Client: A tryptophan sits among charged helix residues at the site on this target, a Knr4/Smi1-like domain-containing protein from Xanthomonas.

Target sequence: MDIDLATVHPGLVDAWNFTRENYPKKVACDLEPLKKIEKDCDAAFPADYLAFMGKYGGLQMRFDDPRRLLVEYSIAGNLTREACHLASIMSSKAVLEWYLRLSRPDEHYENIGARIPAKTVPIGVTEAGGEYYLIDLSDRSHGTIWRMAPENHGTWCSEGNAFLGLAAGSFTKLLTKLVTEDDLAAGKMRER

Starting nanobody, numbered sequentially: QVQLVESGGGSVQAGGSLRLSCAASGSTSSIFEMGWFRQAPGKEREGVAALITGKGKTYYANSVKGRFTVSLDNAKNTVYLQMNSLKPEDTALYYCAAKLDDPDDDGGFDFFRYWGQGTQVTVSA

Here is the predicted structure of the unmutated complex.
Amino acid sequence: MDIDLATVHPGLVDAWNFTRENYPKKVACDLEPLKKIEKDCDAAFPADYLAFMGKYGGLQMRFDDPRRLLVEYSIAGNLTREACHLASIMSSKAVLEWYLRLSRPDEHYENIGARIPAKTVPIGVTEAGGEYYLIDLSDRSHGTIWRMAPENHGTWCSEGNAFLGLAAGSFTKLLTKLVTEDDLAAGKMRER
Amino acid sequence: QVQLVESGGGSVQAGGSLRLSCAASGSTSSIFEMGWFRQAPGKEREGVAALITGKGKTYYANSVKGRFTVSLDNAKNTVYLQMNSLKPEDTALYYCAAKLDDPDDDGGFDFFRYWGQGTQVTVSA
Repeated sequence: MDIDLATVHPGLVDAWNFTRENYPKKVACDLEPLKKIEKDCDAAFPADYLAFMGKYGGLQMRFDDPRRLLVEYSIAGNLTREACHLASIMSSKAVLEWYLRLSRPDEHYENIGARIPAKTVPIGVTEAGGEYYLIDLSDRSHGTIWRMAPENHGTWCSEGNAFLGLAAGSFTKLLTKLVTEDDLAAGKMRER
Repeated sequence: QVQLVESGGGSVQAGGSLRLSCAASGSTSSIFEMGWFRQAPGKEREGVAALITGKGKTYYANSVKGRFTVSLDNAKNTVYLQMNSLKPEDTALYYCAAKLDDPDDDGGFDFFRYWGQGTQVTVSA
């Protein structure tokens, strides 16, 4: 499969050029860390995500050109929609590091199991970290992108992973949904 | 490891100025980028300004462009945020943060990993 960022979201081409120029380790395009994750959780990444990671390696949004997307939460049967920041598509090495940390019980805290749902992988973050965009590798929801809010970190896994936000139906959709602050001010938010 | 300590916060009337400082210590030669973030009550933390140390490139949120200036004193390992023409909307807890180019931390470029304690800025109408 081939993916072309200029076709998917032309407005992100400059963001990728910025990434390549200033964050060379982020665009290394090394798929080996992702293959380790596939083996660990016995599931495959979606083809569009692998194509992006093999061609571009990662993506860093600039401070002066931040991006948000509409995320939908279902809490107690009520739908809530929020415009949430996405600052970075993490390098494959960072994806592996955080997958291993979050998919296992915390060694420092008793009774805290995995902090992310089974067969999900953190692939995106905000500038501060701690808020993750998770790609779902499970058969049921394969390729779905979820957002995990900080208040659900560390304690929610015993309660069935409630409060995940629906960010996008696929990685390609995640990229196409990103809007600038000017677009947001003009009411130009894309559907899931 | 890097430690970051902010100072210079306080109260000022709208139209006034403040200068924040962030002193870095520890493995400072590994610092790739320094950033200023802020968080107002009930809002998400947002990026304000950043400086890529090797290139001296600076970046600003649109809401502060032309009013705020980030700069670095290499001799003191201190980054500054000069805030002019302050508005009540600038009221927030301001944080200094760093990204490292550390060969032992492969995820260091993906987000700001090191943070200061924050310094409060309050701008009255």

How should I read your answers?

Consultant: Structures and outcomes alike are model predictions, and experiments might disagree. Every substitution is in the binder, made on the best design so far and compared with it.

Client: Would Tyr59→Phe + Asp110→Ile make a stronger or weaker candidate?

Consultant: Weaker, the model suggests. In CDR2, Tyr59 lies against the target's Phe18, Arg62 and Asp64. In CDR3, Asp110 forms a salt bridge with target Lys26 and hydrogen bonds with Ser91. Isoleucine can do neither, but the variant has no reliable placement, and either substitution could be responsible.

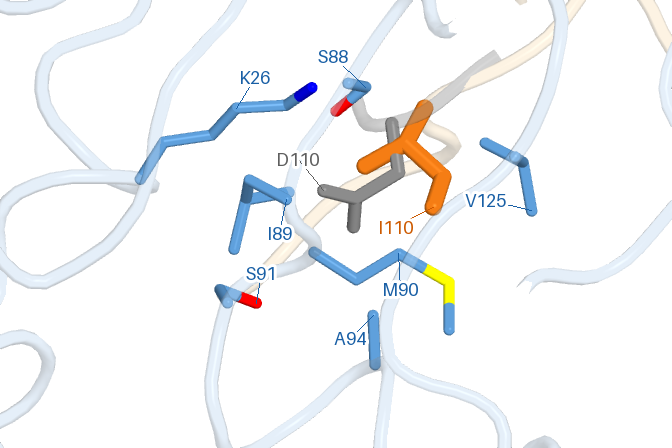
Asp110→Ile near target Lys26 and Ser91, with the old side chain gray, the new one orange and the target blue. Each close-up shows one of several predicted models, with close polar atoms joined by dashes; the description keeps to bonds found in a majority of the models.

Client: Is the effect of Asp101→Trp + Asp110→Ser on affinity positive, negative or null?

Consultant: Strongly negative, as predicted. Asp101 in CDR3 pairs with target Lys25, so this removes the partners of two neighboring lysines. That may be why the binder finds no convincing position.

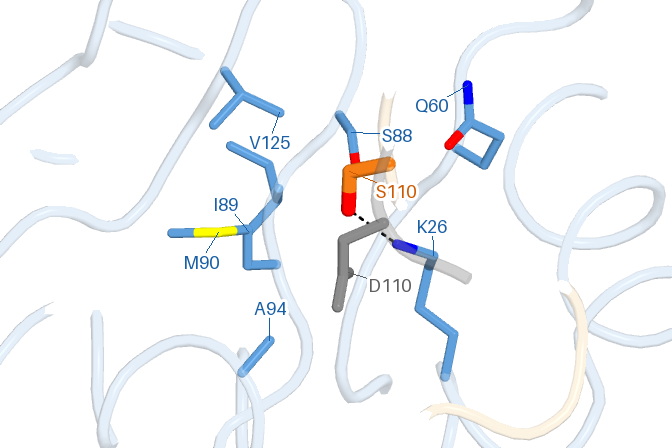
Asp110→Ser near target Lys26 and Met90.

Client: Tag Glu33→Phe + Lys57→Asn as better, worse or a tie.

Consultant: Much worse in the model. Glu33 in CDR1 hydrogen bonds to target Tyr23, and Lys57 in CDR2 pairs with target Glu21. The replacements cannot reproduce those interactions, though the uncertain structure leaves their separate effects unknown.

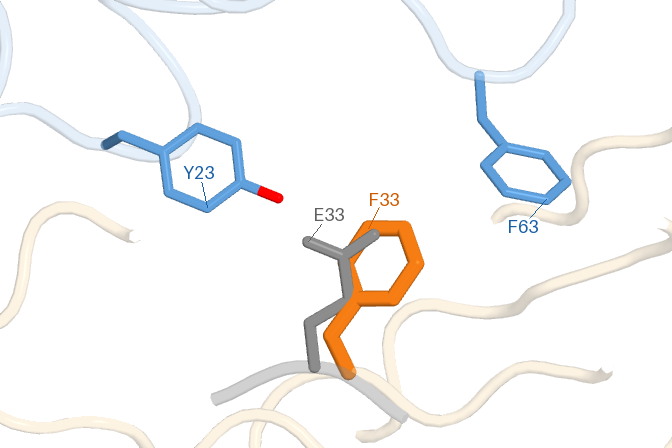
Glu33→Phe near target Tyr23 and Phe63.

Client: Identify the impact of Lys99→Arg + Asp110→Ala on binding strength.

Consultant: Predicted strength falls sharply. Lys99 in CDR3 bonds with the target's Tyr23, Gln60 and Glu127. Arginine keeps the charge but is bulkier, while alanine removes the carboxylate at 110. The model cannot place this variant dependably.

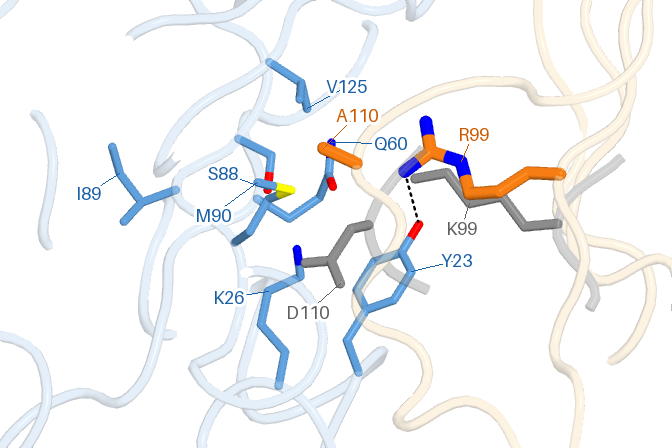
Lys99→Arg + Asp110→Ala near target Tyr23, Lys26 and Gln60.

Client: Your verdict on Glu33→Phe + Arg113→Lys: a help, a hindrance or neither?

Consultant: A major predicted hindrance, with no trustworthy binding geometry. Lysine retains the charge that Arg113, in CDR3, offers target Glu97. Both pairs containing Phe33 fare badly, which casts suspicion on losing the bond to target Tyr23 without proving it.

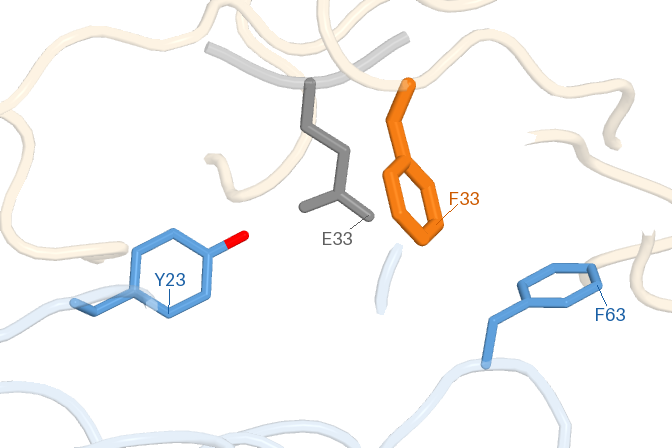
Glu33→Phe beside the target's Tyr23 and Phe63.

Client: Is Asp101→Asn + Asp110→Thr stronger or weaker?

Consultant: Far weaker, by prediction, and its position is unresolved. Both replacements are polar but neutral, suggesting that hydrogen bonding ability cannot stand in for charge opposite target Lys25 and Lys26.

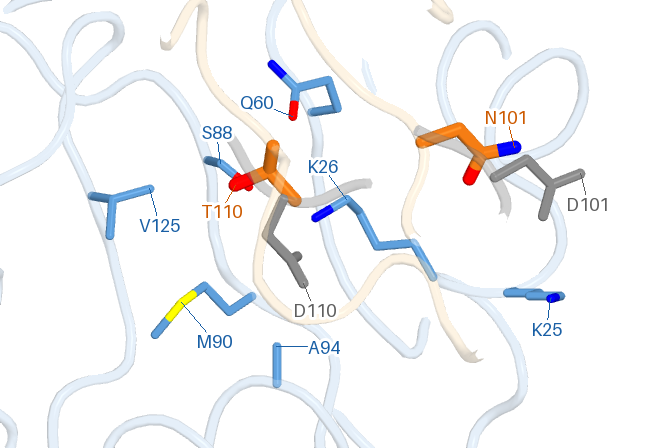
Asp101→Asn + Asp110→Thr near target Lys25 and Lys26.

Client: What effect does Arg113→Glu have on affinity?

Consultant: A negative one, as computed. Arginine pairs with target Glu97 despite the nearby positive Arg101, whereas glutamate makes no lasting contact. Binder Asp102 now comes close to Glu97, and binder Asp101 and Phe109 lose target Lys25. An already acidic loop may tolerate another negative charge poorly.

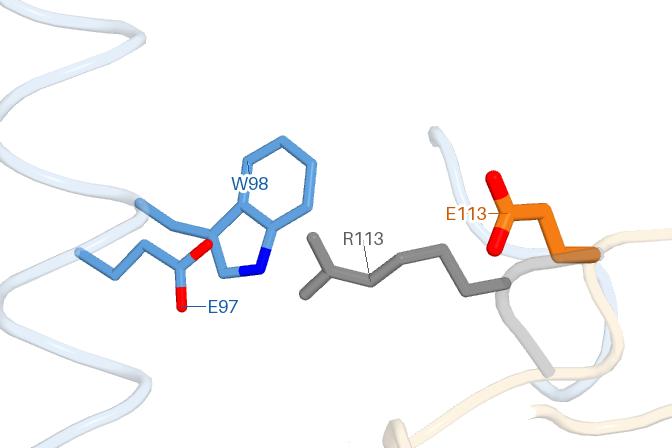
Arg113→Glu near target Glu97 and Trp98.

Client: How would you tag Lys57→Thr?

Consultant: Better, the model says. The salt bridge to target Glu21 goes, but threonine nestles against Phe18 and Asn22 and hydrogen bonds to the latter. A short polar side chain seems to fit this helix more closely. Elsewhere, binder Glu44 gains a salt bridge to target Arg68, while binder Lys99 loses its bond to Tyr23. Thr57 is carried forward.

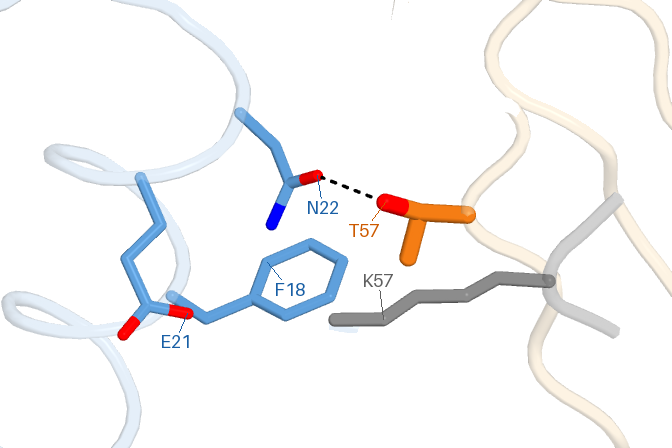
Lys57→Thr near target Phe18, Glu21 and Asn22.

Client: What does Asp110→Leu do to binding strength?

Consultant: Modelled strength drops steeply, and no credible arrangement emerges. This round isolates position 110. Aspartate touches the target's Met90 and Ala94, which might suit leucine, so the likely loss is its polar bonding to Lys26 and Ser91.

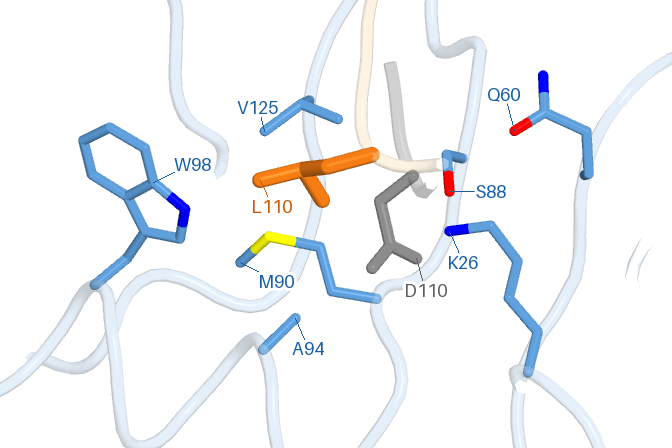
Asp110→Leu near target Lys26, Met90 and Ala94.

Client: Does Thr57→Lys + Asp110→Leu help or hinder?

Consultant: It is predicted to hinder greatly. Restoring the lysine that could reach target Glu21 does not rescue Leu110, and the placement stays uncertain.

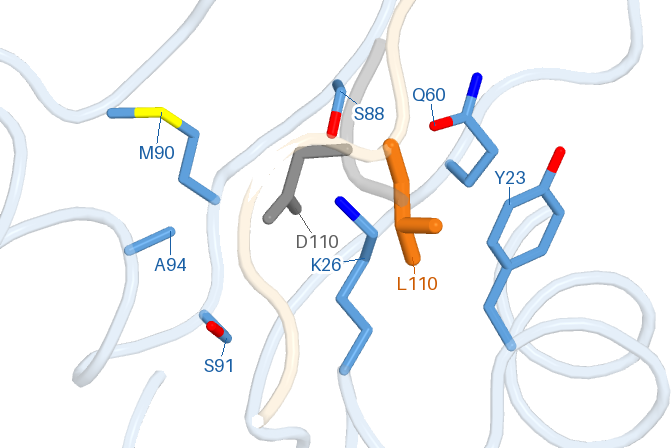
Asp110→Leu near target Lys26 and Ser91.

Client: Would Asp104→Asn + Asp106→Tyr be stronger or weaker?

Consultant: Stronger, the prediction says. Within CDR3, Asp104 has no persistent contact, and asparagine only grazes target Glu97. Tyr106 keeps the contact with target Lys93 and the backbone hydrogen bond to Glu97, and adds packing against Ala94. The ring may help, as may less negative charge near Glu97, but the credit cannot be divided. Both are kept.

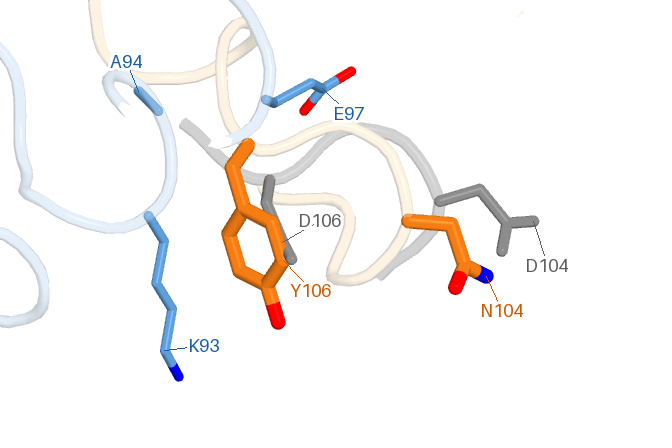
Asp104→Asn + Asp106→Tyr near target Lys93, Ala94 and Glu97.

Client: Is Phe112→Leu positive, negative or null?

Consultant: Very negative for predicted affinity. This CDR3 phenylalanine rests on target Glu127, and their backbones share a hydrogen bond. Leucine could in principle keep that bond, yet the binder's position becomes doubtful, so the ring probably supports the arrangement.

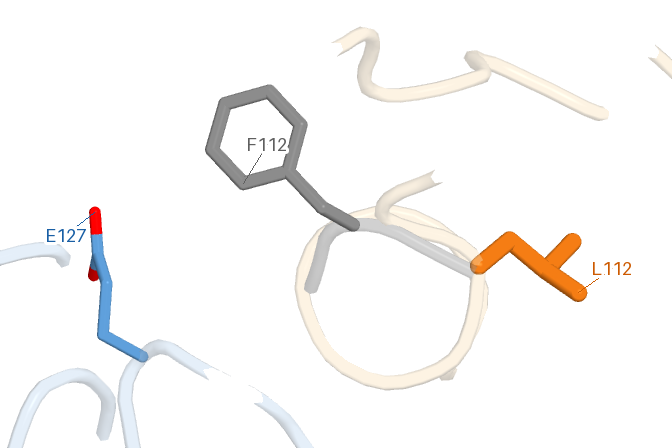
Phe112→Leu beside target Glu127.

Client: And your tag for Phe111→Pro?

Consultant: Far worse, as modelled. Phenylalanine covers the target's Trp98, Val125, Ala128 and Gly129, while proline retains only Val125 and Gly129. It probably underfills this hydrophobic patch and may also distort CDR3.

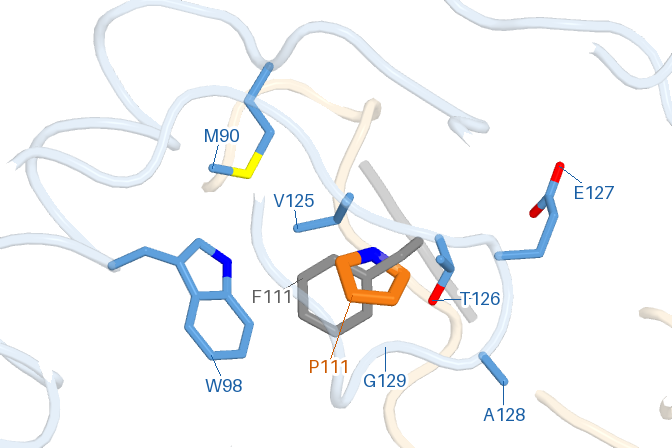
Phe111→Pro near target Trp98, Val125 and Gly129.

Client: What is the impact of Tyr59→Arg?

Consultant: Computed binding strength decreases. Arginine keeps the target's Phe18 and Phe63 but loses Arg62 and Asp64, perhaps repelled by Arg62. Binder Lys65 gains a salt bridge to Asp64, while binder Glu44 loses its own to Arg68.

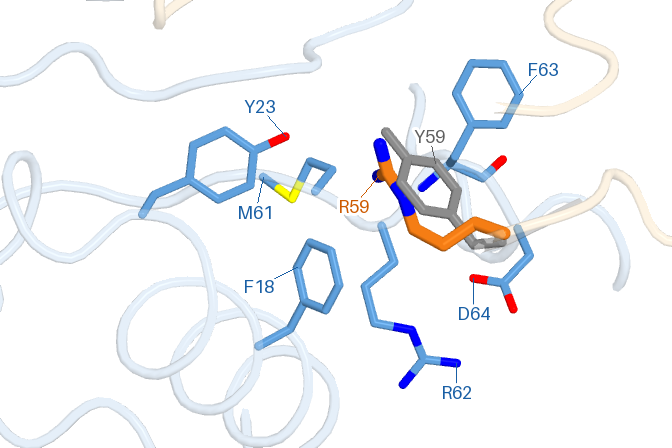
Tyr59→Arg near target Phe18, Arg62, Phe63 and Asp64.

Client: Is Tyr59→Asp a help, a hindrance or neither?

Consultant: A help, by prediction. Aspartate gives up target Phe18 but stays against Arg62 and Phe63 and hydrogen bonds to the backbone of Phe63 and Asp64. Binder framework residues Tyr60 and Asn62 also gain bonds to that Asp64 backbone. The short side chain apparently lets this loop come closer, outweighing repulsion from Asp64. It is kept.

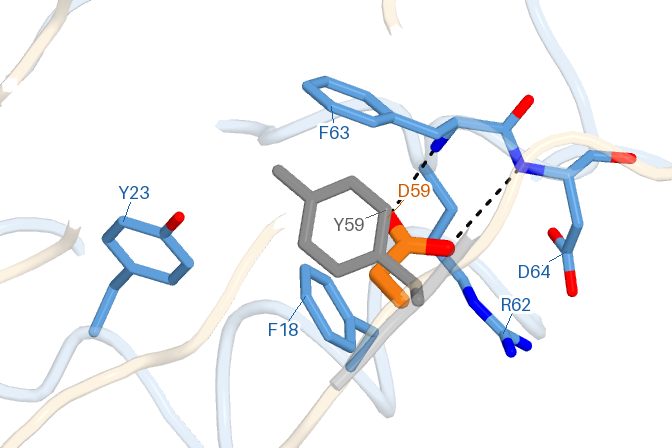
Tyr59→Asp near target Arg62, Phe63 and Asp64.

Client: Which design comes out best overall?

Consultant: The one with Lys57→Thr + Tyr59→Asp + Asp104→Asn + Asp106→Tyr. Its predicted binding is far better than the starting design's, and its interface is modelled with confidence.

Final sequence: QVQLVESGGGSVQAGGSLRLSCAASGSTSSIFEMGWFRQAPGKEREGVAALITGKGTTDYANSVKGRFTVSLDNAKNTVYLQMNSLKPEDTALYYCAAKLDDPNDYGGFDFFRYWGQGTQVTVSA

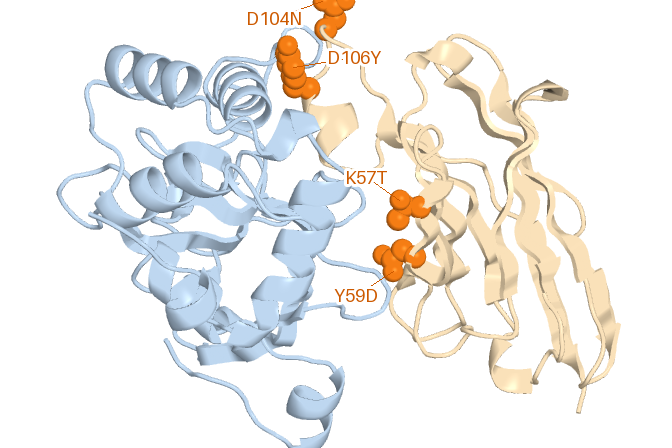
The final complex, with the target pale blue, the binder pale orange and side chains that differ from the start as orange spheres.

Client: So what does this target want from a binder?

Consultant: The predictions favor a CDR3 with Asp110 facing target Lys26 and Ser91, and aromatic rings at 111 and 112 against the Trp98 patch and Glu127. In CDR2 they favor short polar side chains: Thr57 at target Asn22, and Asp59 at the backbone of Phe63 and Asp64. Asn104 and Tyr106 are favored as a pair. Keeping Glu33, Lys99 and Asp101 looks prudent, though they change only in combinations. The predictions argue against neutralizing 110, shrinking 111 or 112, and placing glutamate at 113 or arginine at 59.